Designing a minibinder against a glutathione S-transferase family protein

A surface that mixes hydrophobic and charged side chains poses a double problem: a binder has to cover the greasy parts without stranding the charges away from water. This site, on a glutathione S-transferase family protein from Hyphomicrobiales, was such a surface, with helices bearing methionine, alanine, valine and cysteine alongside arginines and acidic residues.

The target sequence was: MLLIGVNRSPYTRRVAMTLNIYRIPFEQRQLSGFGNRAEVRASNPLGRIPALVLDSGETLIDSDAIVDHLDETYGGDRPLTPRSGADRRAVLKVAAMMMGACEKCLHAAYEGNHRPPEKVHQPWIDDCMAQAAALTSRLAEQPFFEVAEP

The starting binder, 66 residues long with two helices at the interface, was: MKNKSSKKNWGLVIVIFFSFAHWIQQEIDDLENSDDDDDDGKKRKKKRRQQKKKILIKLFKVFAKL

Structure prediction before any mutation:
Amino acid sequence: MLLIGVNRSPYTRRVAMTLNIYRIPFEQRQLSGFGNRAEVRASNPLGRIPALVLDSGETLIDSDAIVDHLDETYGGDRPLTPRSGADRRAVLKVAAMMMGACEKCLHAAYEGNHRPPEKVHQPWIDDCMAQAAALTSRLAEQPFFEVAEP
Amino acid sequence: MKNKSSKKNWGLVIVIFFSFAHWIQQEIDDLENSDDDDDDGKKRKKKRRQQKKKILIKLFKVFAKL
């Protein structure tokens, strides 16, 4: 398998960790959607990382979809995500809130890091960081984190 | 006894935590280093960086409770 993406990307790391947990051998090309746009778009029409090229030659895109495929195919009796029911919904809800908070932080970082300084929209950055803080507070208060069923 | 039929596997959440924890730590480190290199160190720019760092530390602490 070929993993396309840079290790600085948390989405790329998510796929790499899943591959390692399932002990799937893979090679990696350290490509960024910012510095290697044409080459990334050859594998992913969205121009985003990560992308995973399967041994069949099929290319999967989007870290959620890639991890879901690995879970389905290699997860066996104990996948990273429960396969059905209320347990699956609970895990996916927490995961979505975590991913949402992280995405807001990433959007703020991209605006600050990848635009000319005079074009940076600081109120938008501040709003992204405030949304991340709000999501973080909601995560800390979620009953899904309680160990009520030891 | 009951660990087999109804136990939640939080593996997805754990992987998300570790994947973003490294990114959060890298962003905190970059914020500290960038402030040191800015000769025009504006007080407002430094305060914004400290506020951003505080939010990222809080996010890391919440994720670590998972």

Each trial added several mutations to the best design so far. All structures and binding effects described here were computed, not measured.

Trial 1 made K7Y, W23Q and I55R. Binder K7 had grazed target E149, W23 had rested against target P10, C105, L106 and A109, and I55 against target M129 and A133. Compared with the starting design, the variant ranked lower for predicted binding and was dropped. It could not be placed reliably on the target. Polar side chains probably suited those two hydrophobic patches poorly, although no single mutation could be blamed.

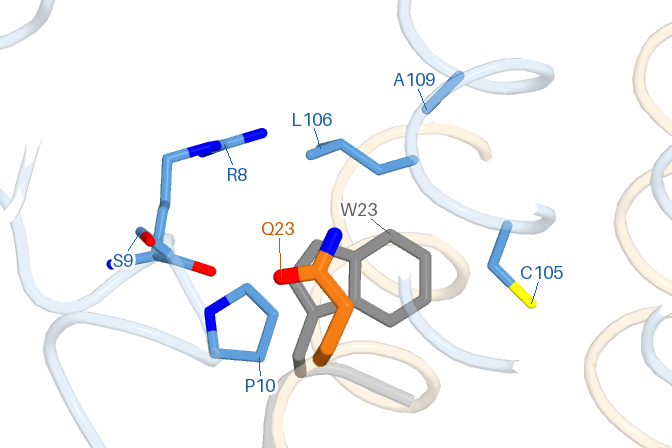
W23Q is shown with the old side chain in gray, the new one in orange and target residues, including P10, C105, L106 and A109, in blue. Only one of the repeated predictions is pictured each time, with dashes for its possible hydrogen bonds; the text counts only contacts that most of the models share.

Trial 2 made K8R, N9K and F63Y. Binder K8 had touched target D87, N9 had lain against target R78 and L80 while hydrogen bonding to the P79 backbone, and F63 had met target M98 and C102. Under these mutations the predicted interface became neither stronger nor weaker, so they were not kept. The new K9 formed a salt bridge with target D87, but the new arginine sat near the positive target R78, and Y63 found no lasting contact. Gains and losses may have cancelled.

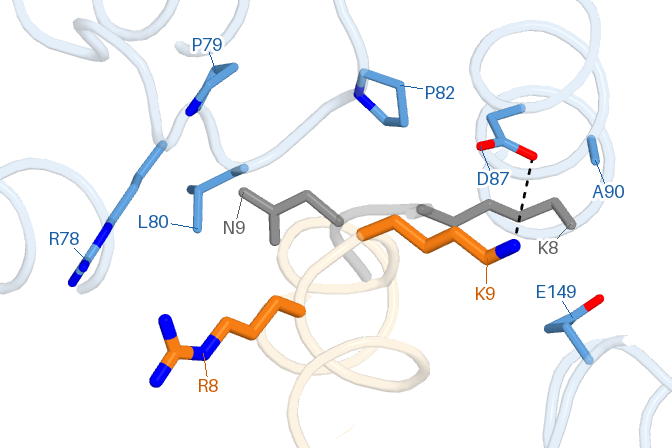
N9K and K8R are shown with target R78, P79, L80 and D87.

Trial 3 made K7V, K8A and E27R, replacing the lysines near target E149 and D87 and a glutamate that had paired with target R8. The variant behaved in the model much like the starting design, which stayed. V7 had no stable partner, A8 only brushed the target loop from R78 to L80, and R27 leaned on target A109. The lost salt bridge appeared dispensable, perhaps because binder D30 also paired with that arginine.

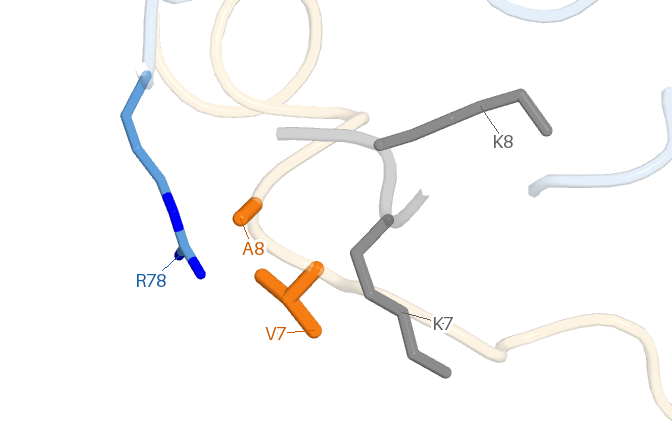
K8A and K7V are shown near target R78, with the old binder laid onto the new pose.

Trial 4 made K8D, F18M and L66I. Binder K8 had contacted target D87, F18 target M17, and L66 target M98 and F145. The set was predicted to be neutral for binding and was left behind. M18 still met target M17, I66 lay against target M98 and F144, and D8 made no persistent contact. The two hydrophobic replacements probably did much the same job as the originals.

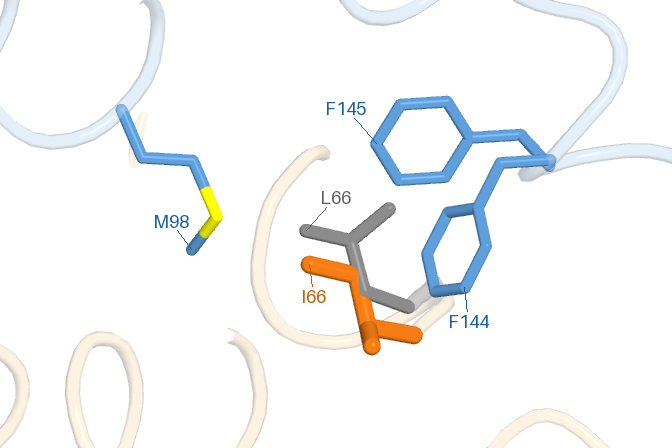
L66I is shown with target M98, F144 and F145.

Trial 5 made N9E, V62F and F63W. Binder N9 had held the target loop around P79, V62 had touched target T136, L139 and A140, and F63 target M98 and C102. Against the best design so far, the variant ranked about equally for predicted binding and was not adopted. The binder shifted: F62 kept only target T136, W63 met target M98 and L139, and E9 approached the similarly charged target D87. Binder F20 lost contacts, while V13 and I14 reached target F144. The extra bulk seemed to be absorbed by trading contacts.

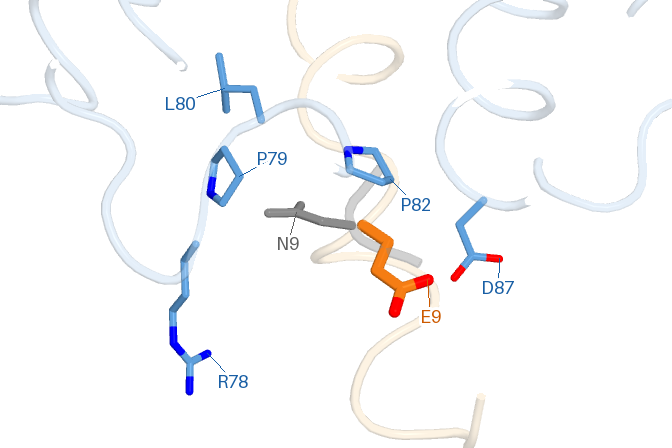
N9E is shown with target R78, P79, L80 and D87.

Trial 6 made K7Q, K8G and S19A. The lysines had been near target E149 and D87, while binder S19 had sat against target R13 and R14, hydrogen bonding to the latter's backbone. With these changes the modelled interface was about as strong as before, and the starting design remained. Q7 and G8 had no regular partners, and A19 nestled against target P10, R13 and R14. A small side chain apparently sufficed there without the hydrogen bond.

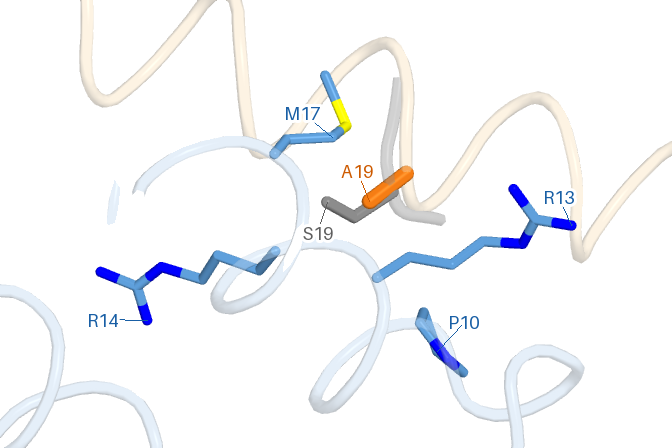
S19A is shown with target P10, R13, R14 and M17.

Trial 7 made K8E, N9G and S19R, at positions that had touched target D87, the loop around P79, and R13 and R14, respectively. The variant was predicted to behave as a compromised binder and was discarded. No trustworthy pose emerged. Since positions 8 and 9 had tolerated other changes, the likeliest cause was a long, positive side chain forced against two target arginines, though glycine might also have loosened the binder's helix.

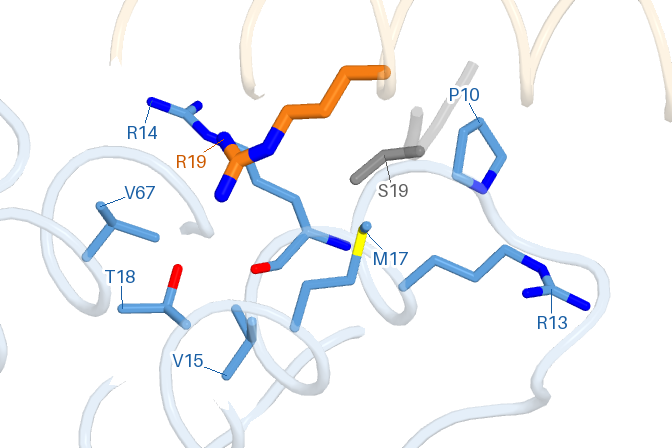
S19R is shown with target P10, R13, R14 and M17, with the variant laid onto the earlier design's pose.

Trial 8 made L12K, S19A and I55V. Binder L12 had touched target L80, T81, V91 and A95, with a hydrogen bond between its backbone and that of L80. S19 had met target R13 and R14, and I55 target M129 and A133. The combination was predicted to be highly beneficial for binding and became the best design so far.

K12 kept the backbone bond and lay along target T81, V91, L92 and A95, despite the nearby positive charge of target R14. Lysine's hydrocarbon stem can stand in for part of a leucine. A19 touched target P10, V55 met target C105, A132 and A133, and binder F20 exchanged target P10, Y11 and M99 for A101 and C105. Smaller side chains may have let the helices settle better, but the gain belonged to the set, and S19A had brought no predicted improvement in trial 6.

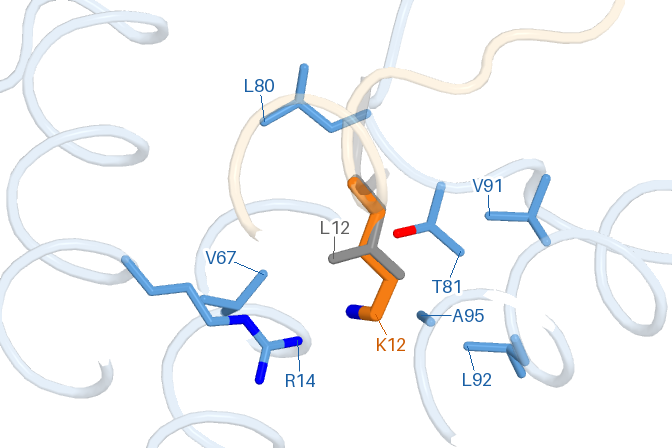
L12K is shown with target R14, L80, T81, V91, L92 and A95.

Trial 9 made V13A, V15I and F20W in this new background. Binder V13 had rested on target V94, A95 and M98, V15 on target R14 and M17, and F20 on target A101, C102 and C105. Benchmarked against the best design so far, the variant ranked far lower for predicted binding and was rejected. Its placement was too uncertain to read contacts from. This face of the first helix probably needed a close fit, which a cavity at 13 or crowding at 15 or 20 could have spoiled.

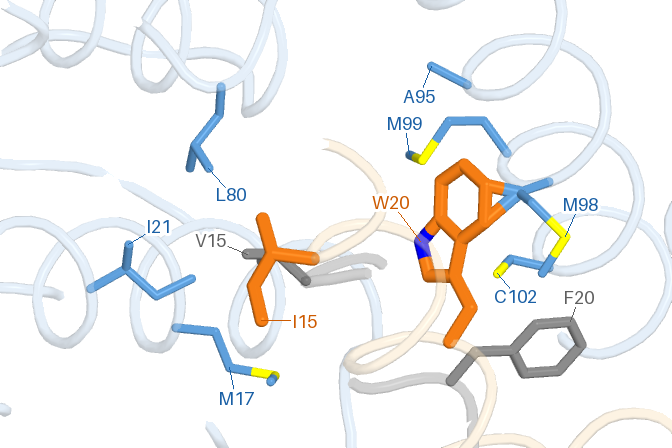
F20W and V15I are shown with target M17, M98, M99 and C102.

Trial 10 made K8E, N9K and K52L. Binder K8 had by now paired with target D87 and touched V91, N9 had held target P79 and L80, and K52 had only skimmed target A109 and M129. Under these mutations the predicted interface became stronger, and all three were carried forward. E8 made only glancing contact, K9 formed salt bridges with target D87 and E146, and L52 settled on target C105 and M129. Leucine plausibly suited those sulfur-bearing, nonpolar neighbours better than lysine had. The salt bridges may have helped too, although N9K had yielded no net gain among the mutations of trial 2.

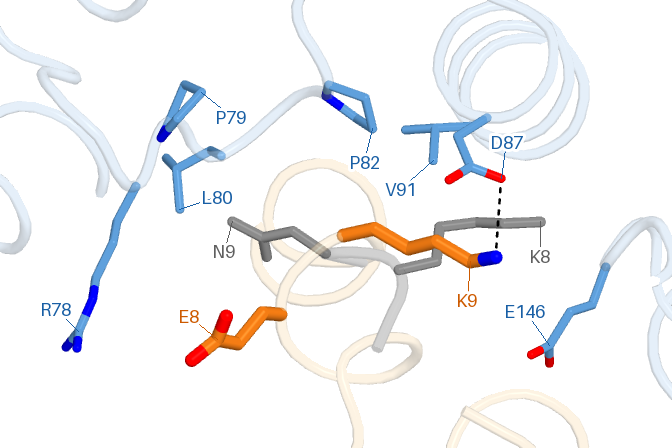
N9K and K8E are shown with target R78, P82, D87 and E146.

Trial 11 made H22A, Q26A and K58N. Binder H22 had hydrogen bonded to target R13, Q26 had touched target R8, and K58 had lain on target T136 and S137 while pairing with E141. The variant was modelled as an equivalent binder and was not retained. Both alanines still reached their arginines, and N58 hydrogen bonded to target T136 and the A133 backbone, possibly making up for the lost polar contacts.

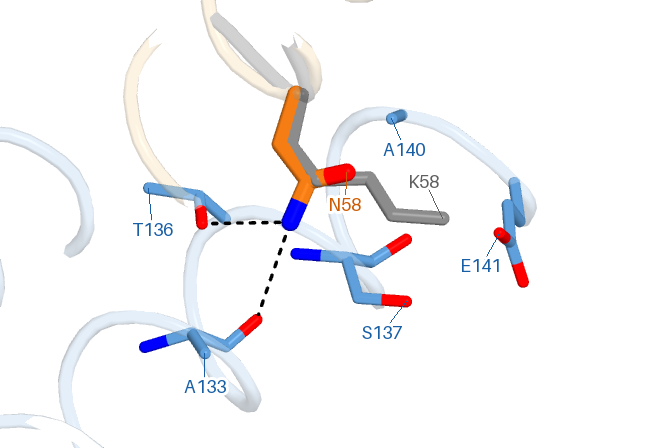
K58N is shown with target A133, T136, S137 and E141.

Trial 12 made W10V, G11W and K12T. Binder W10 had spanned target A90, V91, V94, F144 and E146. G11 and K12 had both bonded to the backbone of target L80, with K12 also lying along the target helix around L92. The changes were predicted to be neutral for binding and were set aside. V10 kept only target F144, W11 leaned on target L80, and T12 preserved its backbone bond. The contacts did not readily explain why so much lost packing cost so little.

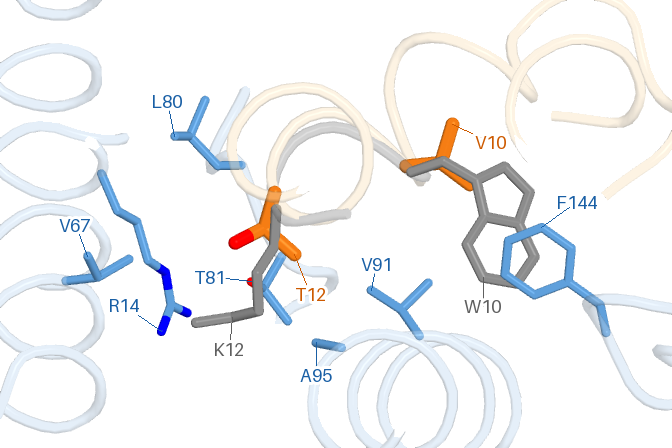
K12T and W10V are shown with target L80, V91, A95 and F144.

Trial 13 made K2T, Q26A and F63Y. Binder Q26 had touched target R8, whereas neither K2 nor, by this stage, F63 had a consistent partner. The variant ranked level with the best design so far for predicted binding and did not replace it. A26 still met target R8, and T2 and Y63 remained unengaged, so the interface probably changed little.

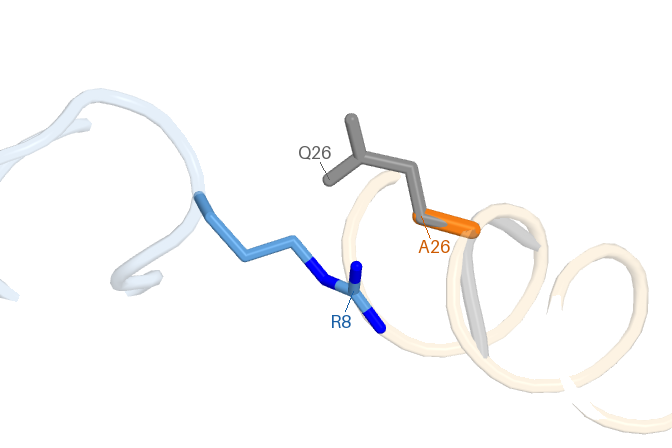
Q26A is shown with target R8.

Trial 14 made N3L, I14V and K58N. Of these binder residues, only K58 had engaged the target, at T136, S137 and E141. The computed interface grew neither stronger nor weaker, and the mutations were not kept. L3 and V14 found no partners, while N58 again exchanged the salt bridge for hydrogen bonds to target A133 and T136. Either polar arrangement seemed acceptable.

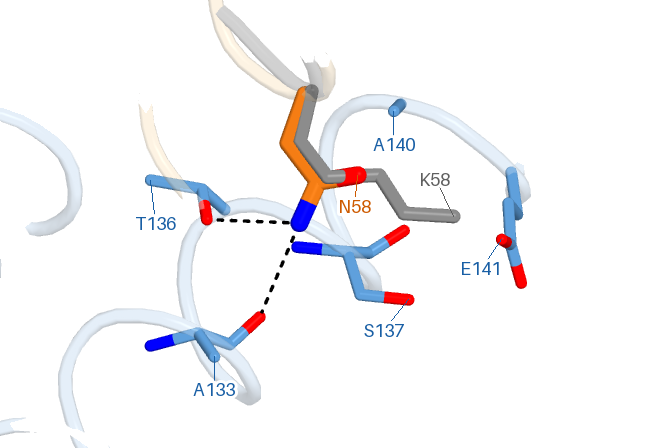
K58N is shown beside target A133, T136, S137, A140 and E141.

Trial 15 made K2T, N3L and S34A, all at binder loop positions without lasting target contact. The variant behaved in the prediction like the best design so far, which stayed. The new side chains did not engage the target either, which probably explained the result.

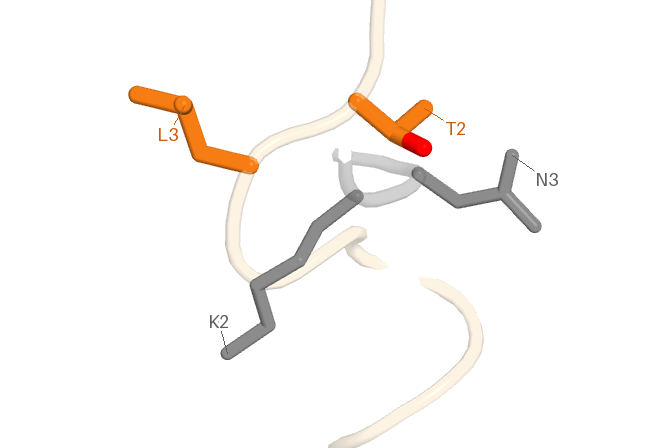
K2T and N3L are shown with the old binder laid onto the new pose and no target residue close enough to draw.

Trial 16 made K12A, A19S and Q51R. Binder K12 had bonded to target L80 and touched T81, V91, L92 and A95. A19 had met target P10 and R13, and Q51 had hydrogen bonded to target D126 and touched M129. The set was predicted to be neutral for binding and was not taken up. A12 kept its backbone bond and escaped the repulsion from target R14 but lost packing, S19 regained its hydrogen bond, and R51 formed a salt bridge with target D126. Neither K12 nor A19 therefore looked essential, hinting that I55V had mattered in trial 8, although the new salt bridge could have masked a loss.

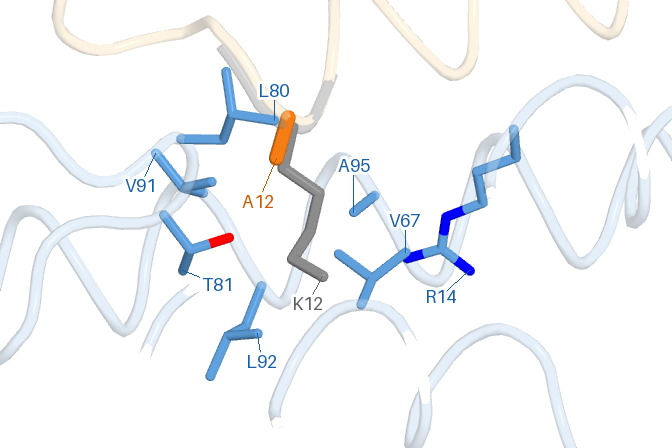
K12A is shown with target R14, L80, T81, V91 and A95.

The best design overall came from trial 10. It carried K8E, N9K, L12K, S19A, K52L and I55V, had a confidently modelled interface, and ranked far above the start for predicted binding.

Its sequence was: MKNKSSKEKWGKVIVIFFAFAHWIQQEIDDLENSDDDDDDGKKRKKKRRQQLKKVLIKLFKVFAKL

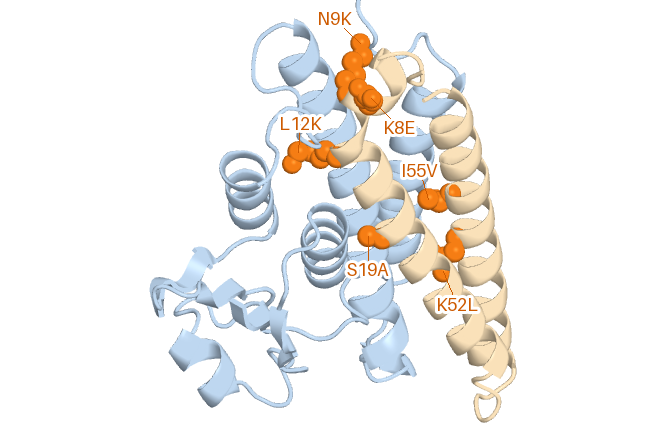
The whole final complex is shown with the target in pale blue, the binder in pale orange and the side chains that differ from the start as orange spheres.

The predictions favored a closely fitted hydrophobic core. On the binder's first helix, that meant aliphatic V13, V15 and I16 and aromatic F20 and W23, covering the target around M17 and from V94 to A109, with a small alanine or serine at 19. On the second helix, it meant leucine at 52 and a compact valine at 55, facing target C105, M129, A132 and A133. Around this core, binder K9 paired with target D87 and E146, and position 12 kept its backbone bond to target L80 with every side chain tried. Binder positions 8, 58 and 63 were permissive, and a salt bridge gained or lost did not reliably change predicted binding.

The predictions argued against polar or charged residues at binder positions 23 and 55, arginine at 19, and resizing 13, 15 and 20 together. Because mutations always came in groups, each of these preferences remained an inference.